Student: The target is a methyltransferase from Thermococcaceae: MKLVEEVKSLCKRLGEDNLVEAIDRFMLLNQGLEKTRGEHFAKAGIYGFLEGILTTLRIRHEDHKIEELLIRVKEAREKEEIFLRKARPPISE

The starting nanobody, numbered sequentially along its chain, is: EVQLVESGGGLVQTGDSLRLSCAASGSIIGGNTNAWFRQAPGKQRELVARVSITGSTEYADFAKVRFTISRDTAKQTVYLQMSSLRPEDTAVYYCAVTVDDTLYWGQGTQVTVSS

The two are predicted to dock like this:
Amino acid sequence: MKLVEEVKSLCKRLGEDNLVEAIDRFMLLNQGLEKTRGEHFAKAGIYGFLEGILTTLRIRHEDHKIEELLIRVKEAREKEEIFLRKARPPISE
Amino acid sequence: EVQLVESGGGLVQTGDSLRLSCAASGSIIGGNTNAWFRQAPGKQRELVARVSITGSTEYADFAKVRFTISRDTAKQTVYLQMSSLRPEDTAVYYCAVTVDDTLYWGQGTQVTVSS
């Protein structure tokens, strides 16, 4: 996924190797979720995790790419969540 | 081709209001995230405000009370209403839009706030 690699690259550039490892660990744990909950749910989870990583970087660093990536990650997450809402009735239970 | 053109900047005094406009080519304002950034001399670009696909807004702390982002999809235009302007708001203001996971920028409009 393009955004995962871009956030990892930013983490490496900012000296946050422990966050790169956290991303890799999350991706491994998330592999089974796609098969059980579908790709849109798994992607929404990945983007939510990346948003958390970027928020951590924002607290620790001043770098313009952090906010630029946050906009892109938040949009990607919102697109997946919109799809999930359409596939599931929100009210009619 | 994505094209964004900002307008409405200028020289104003402390306490003034100013409305920035960002005209977009094609139909890219709806269905995408829209944002305003600014860059003051000697500083990195910083987020001012964003509006999500569904219309949720987020603001930087300095903008929360004084600035309002809005959009008009029929006119393909994004706005930034700025009020109670201060000298520290002096910057080039940039419109931005995400299209296919890529962030596109306008050329910017200068806002200068004198004391």
């Amino acid at each position: 996924m393009k955004l995962v690699e871009e956030v990892k690259s930013l983490c490496k550039r900012l000296g946050e190797d422990n966050l790169v490892e956290a991303i890799d660990r999350f991706m491994l744990l998330n592999q089974g979720l796609e098969k059980t909950r579908g790709e849109h749910f798994a992607k929404a989870g990945i983007y939510g995790f990346l948003e958390g990583i970027l928020t951590t970087l924002r607290i620790r660093h001043e770098d313009h790419k952090i906010e630029e990536l946050l906009i892109r990650v938040k949009e990607a997450r919102e697109k997946e969540e919109i799809f999930l809402r359409k596939a599931r009735p929100p009210i009619s239970e | 081709e994505v094209q964004l053109v900002e307008s409405g900047g200028g020289l104003v005094q402390t306490g003034d209001s100013l409305r920035l406009s960002c005209a977009a080519s094609g139909s890219i304002i709806g269905g995408n995230t829209n944002a305003w950034f600014r860059q003051a001399p000697g500083k990195q670009r910083e987020l001012v405000a964003r509006v999500s696909i569904t219309g949720s807004t987020e603001y930087a702390d300095f903008a929360k009370v004084r600035f309002t982002i809005s959009r008009d999809t029929a006119k393909q235009t994004v706005y930034l209403q700025m009020s109670s302007l201060r000298p520290e708001d002096t910057a080039v203001y940039y419109c931005a839009v995400t299209v296919d996971d890529t962030l596109y920028w306008g050329q910017g409009t200068q806002v200068t706030v004198s004391s």

Tutor: Every structure and binding effect we discuss is a computed prediction rather than a measurement.

Student: What happens with T to Y at position 33 and S to P at position 52?

Tutor: Predicted affinity decreases sharply. In the starting design, T33 in CDR1 rests against the target's I71 and E75, and S52 in CDR2 hydrogen-bonds to its E78. The candidate cannot be placed reliably. Tyrosine may crowd the helix, and proline has no hydroxyl for E78, but either could be responsible.

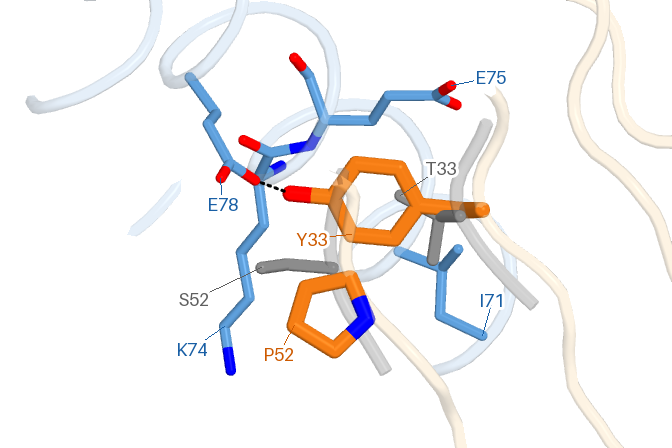
T to Y at 33 and S to P at 52 near target I71, K74, E75 and E78, with old side chains gray, new ones orange and target residues blue. Dashes in these pictures mark polar contacts in a single prediction; the discussion ignores those that don't recur across predictions.

Student: And R to K at position 50?

Tutor: It underperforms in silico. R50 in CDR2 lies against the target's K74 despite their shared positive charge. Lysine keeps that repulsion and leans on I71 instead, while the binder's I53 and T54 lose their backbone hydrogen bonds to target E78. The replacement seems to unsettle the loop.

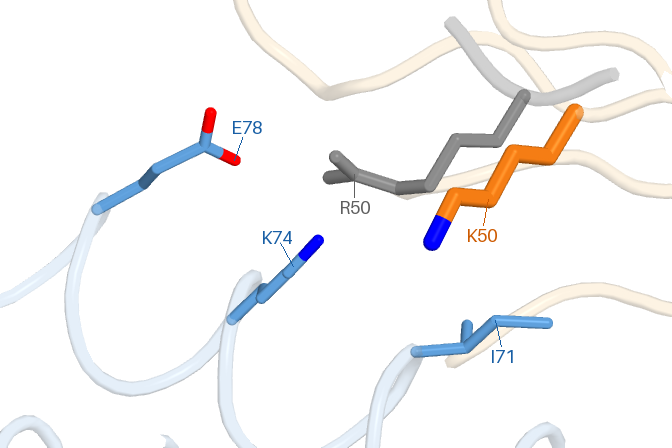
R to K at 50, with target I71, K74 and E78.

Student: How about T to D at position 98 with L to H at position 103?

Tutor: The pair is predicted to be very harmful. In CDR3, T98 hydrogen-bonds to the target's E75 and L103 leans on its E68; the candidate has no dependable binding mode. Aspartate would put negative charge beside E75, though histidine may share the blame.

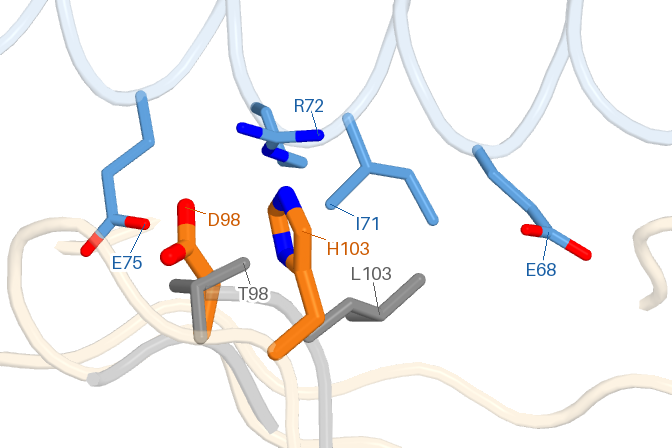
T to D at 98 and L to H at 103, overlaid on the earlier pose, with target E68, I71, R72 and E75.

Student: What about E to Y at position 58 and D to E at position 101?

Tutor: Predicted affinity increases, making this the incumbent. In CDR2, position 58 trades a salt bridge with the target's K74 for a hydrogen bond to the target's R58. In CDR3, the longer E101 keeps the backbone bond to target R72, reaches L3 and A76, and hydrogen-bonds to Y47. The binder's R50 also gains a salt bridge with target E67, although it now sits near the positive R58. This candidate cannot tell us which replacement helps.

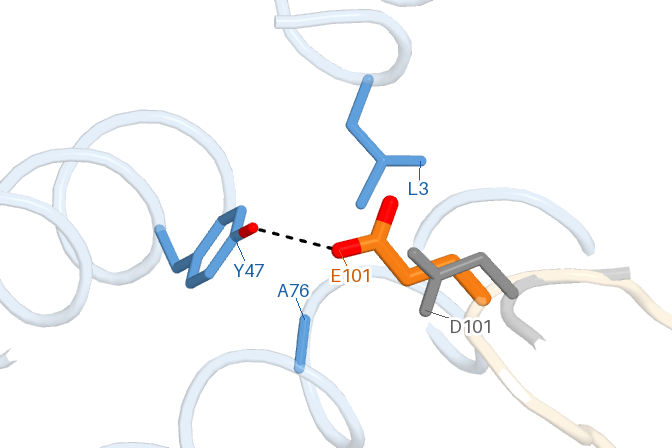
D to E at 101, with target L3, Y47 and A76.

Student: From there, T to E at position 33 and T to Y at position 98?

Tutor: That underperforms badly in silico. Both threonines touch the target's I71 and hydrogen-bond to its E75, T33 through its backbone. With them replaced, the complex is too uncertain to read. Glutamate could repel E75, and tyrosine could be too bulky.

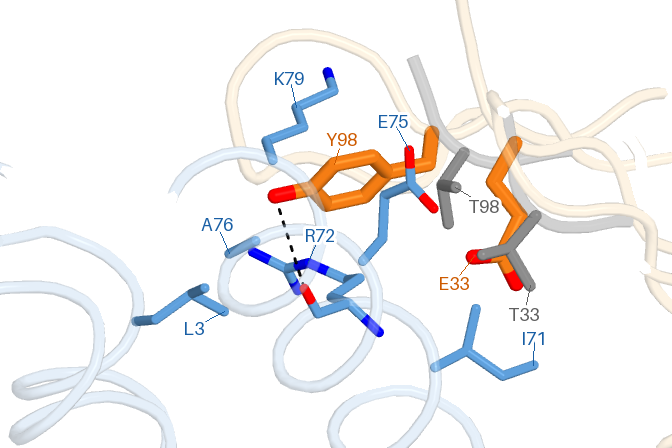
T to E at 33 and T to Y at 98, with target I71, R72, E75 and nearby residues.

Student: Suppose we take A to P at position 35 and L to A at position 103.

Tutor: Predicted affinity falls steeply. A35 in CDR1 only grazes the target's I71, and proline makes no lasting contact. L103 covers target E68 and R72, whereas alanine reaches only R72, and the binder's T33 slips off I71. Lost packing or a backbone strained by proline could explain it.

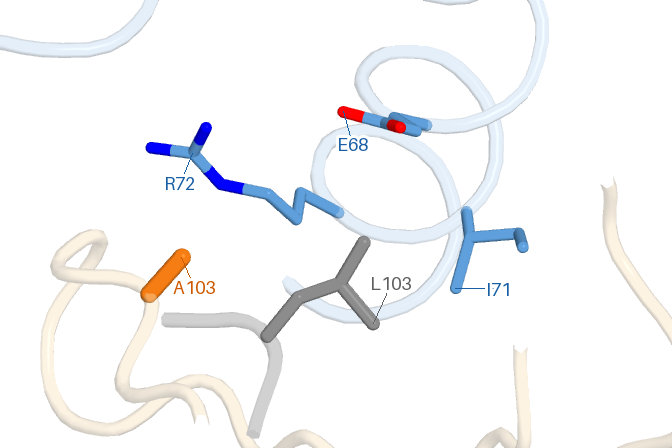
L to A at 103, with target E68, I71 and R72.

Student: What does S to R at position 52 do alone?

Tutor: It is predicted to be severely harmful. The incumbent's serine just brushes the target's E78, and arginine leaves no credible complex. A salt bridge to E78 might seem attractive, but the long side chain probably lacks room, and the target's positive K74 is nearby.

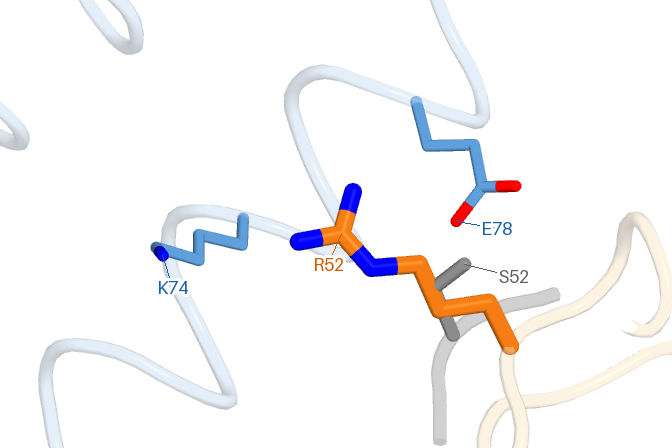
S to R at 52, with target K74 and E78.

Student: And T to R at position 98?

Tutor: Predicted affinity drops a long way. Threonine nestles among the target's I71, R72 and E75, while the arginine version finds no convincing placement. I infer that the site is too tight for it, and R72 may repel the added charge.

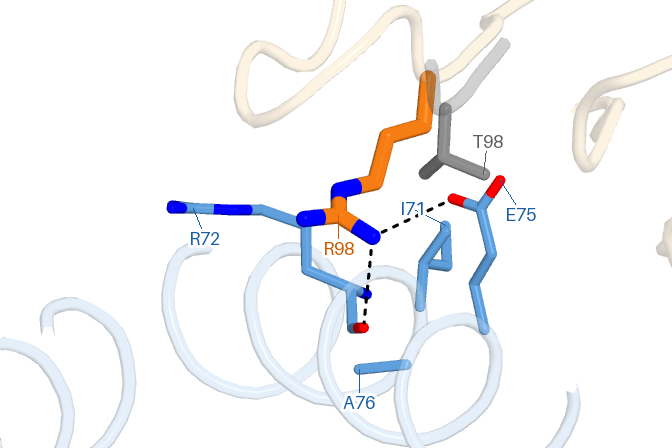
T to R at 98, with target I71, R72, E75 and A76.

Student: What about T to N at position 98?

Tutor: This outperforms the incumbent in silico and takes its place. Asparagine keeps threonine's contacts with target I71, R72 and E75, including the hydrogen bond, and the binder's T33 gains another bond to E75. Meanwhile, binder E101 lets go of target Y47 and A76. A compact, neutral amide may suit the area around E75, though this mix of gains and losses does not fully explain the result.

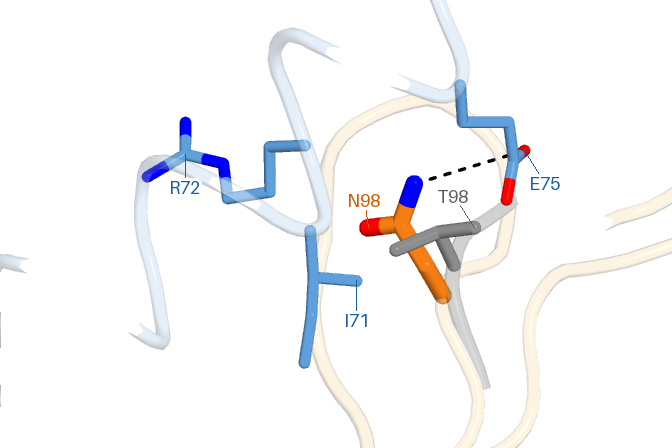
T to N at 98, with target I71, R72 and E75.

Student: Next, I to E at position 53 with N to K at position 98?

Tutor: Together they are predicted to be highly harmful. I53 in CDR2 lies across the target's E75, E78, K79 and I82, and N98 bonds to E75. The candidate's position is unresolved. Glutamate would face acidic neighbors, and lysine may be too long for its site.

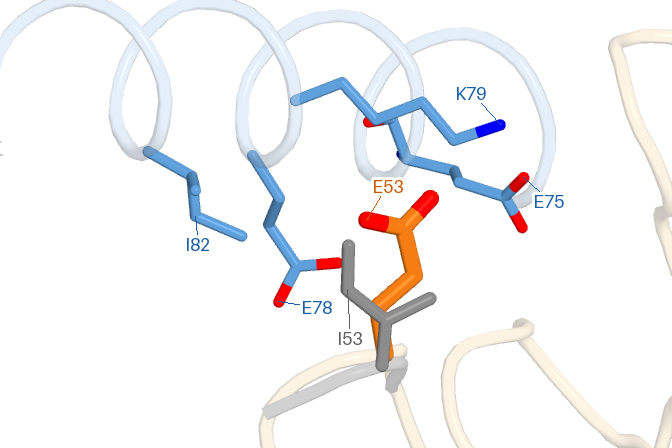
I to E at 53, overlaid on the earlier pose, with target E75, E78, K79 and I82.

Student: And I to D at position 53 with N to M at position 98?

Tutor: Predicted affinity decreases greatly, again with no trustworthy arrangement. Aspartate swaps a hydrophobic surface for charge near the target's E75 and E78, and methionine cannot donate asparagine's hydrogen bond to E75. Their effects cannot be separated.

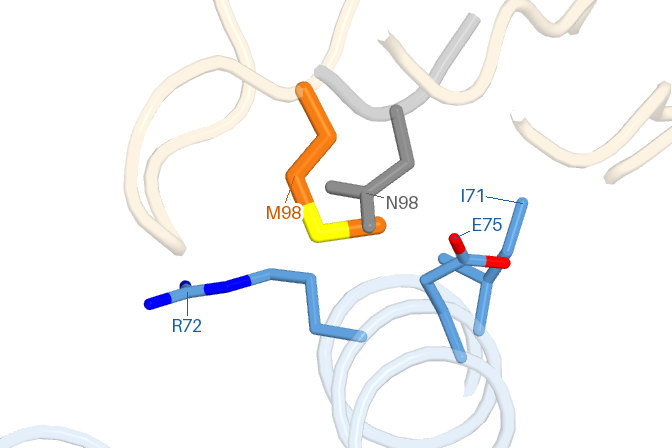
N to M at 98, with target I71, R72 and E75.

Student: How does L to N at position 103 fare?

Tutor: It underperforms in silico. Leucine rests on the target's E68; asparagine instead hydrogen-bonds to that residue's backbone and touches R72. However, the binder's N98 loses its bond to target E75, so the new contact may come at the expense of a more useful one.

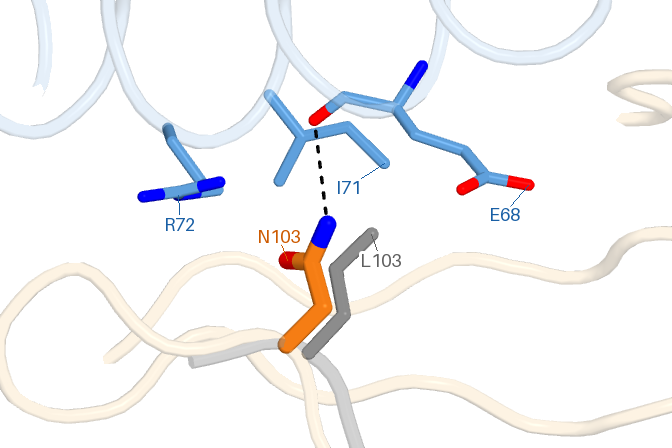
L to N at 103, with target E68, I71 and R72.

Student: What of R to Q at position 50 and S to Y at position 52?

Tutor: The predicted harm is large, and no clear docking emerges. Glutamine would ease R50's repulsion with the target's R58 and K74, but forfeit its salt bridge to E67. Tyrosine puts a ring where serine bonds to target E78, so crowding is also plausible.

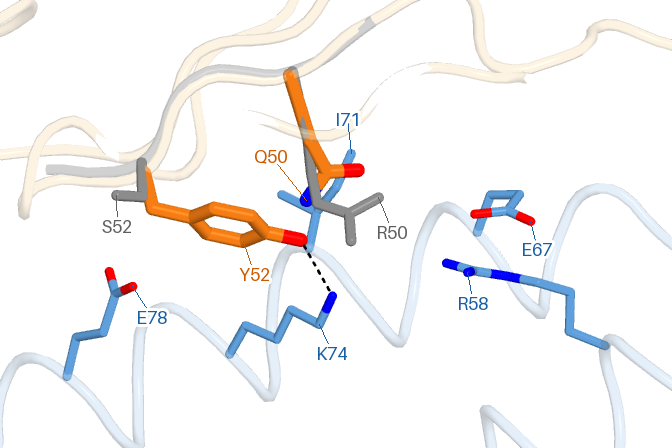
R to Q at 50 and S to Y at 52, with target R58, E67, I71, K74 and E78.

Student: And A to W at position 35?

Tutor: Predicted affinity plunges. Alanine makes only glancing contact with the target's I71, which might suggest space to fill, yet the tryptophan version has no well-defined place on the target. The gap is probably too small for an indole ring.

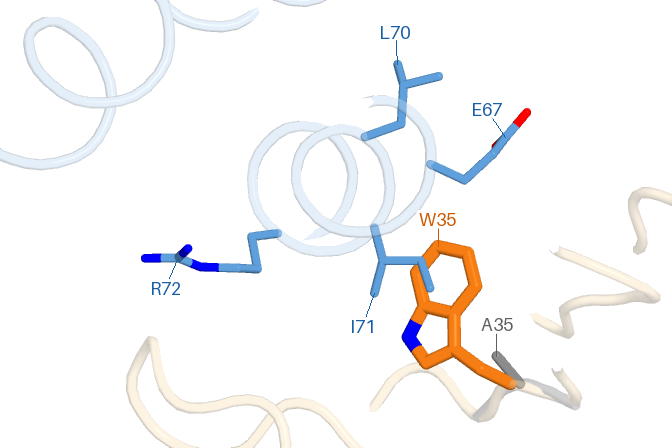
A to W at 35, overlaid on the earlier pose, with target E67, L70, I71 and R72.

Student: How about I to S at position 53 with L to I at position 103?

Tutor: This is predicted to be harmful. Serine gives up isoleucine's broad contact with the target's E75, E78, K79 and I82 for a hydrogen bond to E78, while the binder's S52 loses its own. I103 extends from target E68 to I71 and R72. Lost packing at 53 is a likely cause, though untested alone.

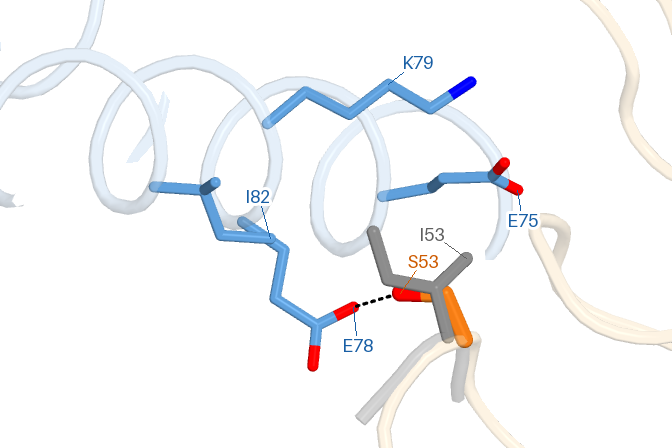
I to S at 53, with target E75, E78, K79 and I82.

Student: Then T to N at position 33?

Tutor: Predicted affinity decreases. Asparagine keeps the backbone bond to the target's E75 and bonds to the backbone of I71, but loses threonine's other bond to E75 and its packing against I71. The binder's I53 also leaves target I82, and T54 loses a bond to E78. Threonine's small, branched shape appears to seat the loops better.

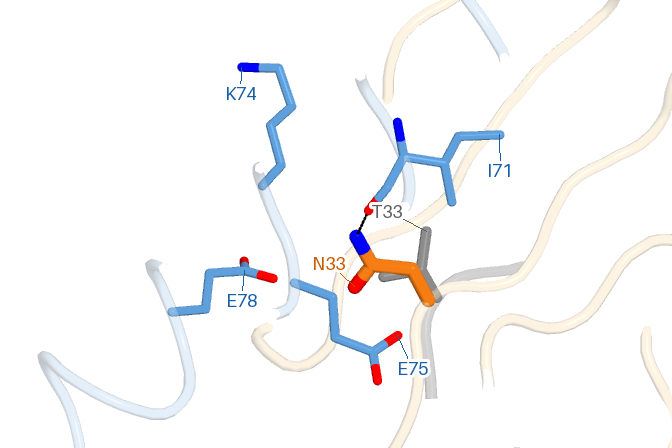
T to N at 33, with target I71, K74, E75 and E78.

Student: What about L to W at position 103?

Tutor: It underperforms by a wide margin in silico. Leucine's contact with the target's E68 gives way to a complex that cannot be modelled with any certainty. Tryptophan is hydrophobic too, so its bulk is the likelier problem.

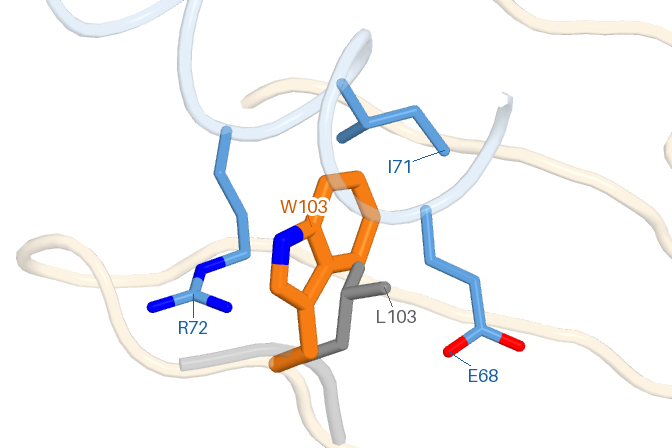
L to W at 103, overlaid on the earlier pose, with target E68, I71 and R72.

Student: And E to D at position 101?

Tutor: This return to the starting residue is predicted to be helpful, and it becomes the incumbent. Aspartate keeps the contact with the target's L3 and the backbone bond to R72, and adds a salt bridge to R72, against which the binder's L103 now rests too. The shorter chain seems to position its charge better. That hints that Y58 drove the earlier paired gain, although position 98 has changed since.

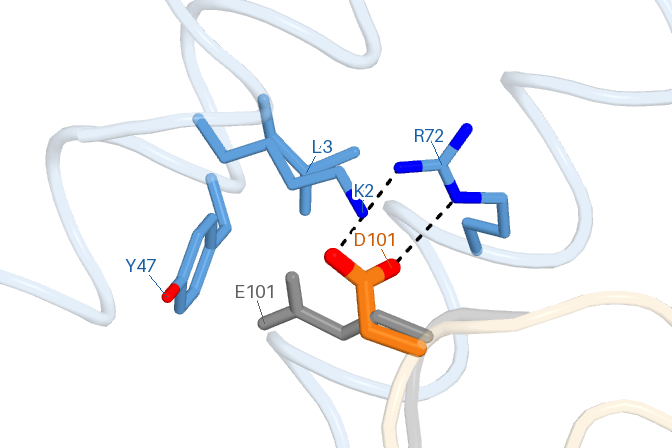
E to D at 101, with target K2, L3, Y47 and R72.

Student: Which design is best overall?

Tutor: This last one, which carries E to Y at position 58 and T to N at position 98. It far outperforms the start in silico, with a confidently predicted interface: EVQLVESGGGLVQTGDSLRLSCAASGSIIGGNTNAWFRQAPGKQRELVARVSITGSTYYADFAKVRFTISRDTAKQTVYLQMSSLRPEDTAVYYCAVNVDDTLYWGQGTQVTVSS

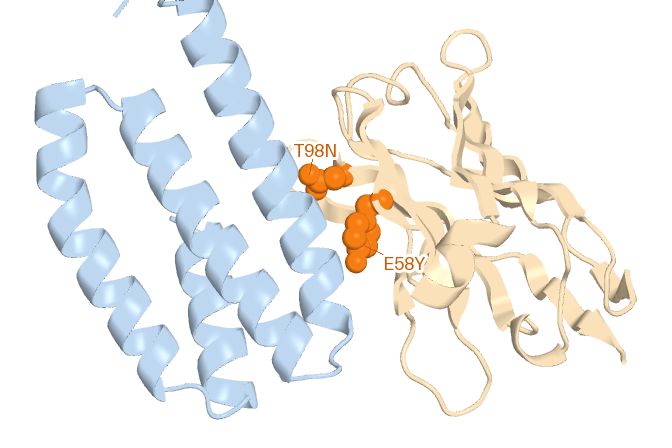
The whole final complex, with the target pale blue, the binder pale orange and side chains that differ from the start as orange spheres.

Student: So what does this target want from a binder?

Tutor: The predictions favor a close fit along its helix from H64 to I82. Small, neutral hydrogen-bonding residues suit its glutamates: the binder's T33 and N98 at E75, and S52 and T54 at E78. Binder D101 pairs with target R72, R50 with E67, and Y58 with R58. Medium-sized hydrophobic residues at binder positions 53 and 103 cover the helix, with alanine at 35. The framework's F37, Q44, R45, L47 and W105 hold the stretch from target H64 to I71, though none is varied here.

The predictions disfavor tryptophan at binder positions 35 and 103, and arginine at 52 and 98, even beside a glutamate. Acids at 33, 53 and 98 also look risky, although that evidence comes only from paired replacements. Above all, they argue against gaining a new contact at the cost of the hydrogen bonds around the target's E75 and E78.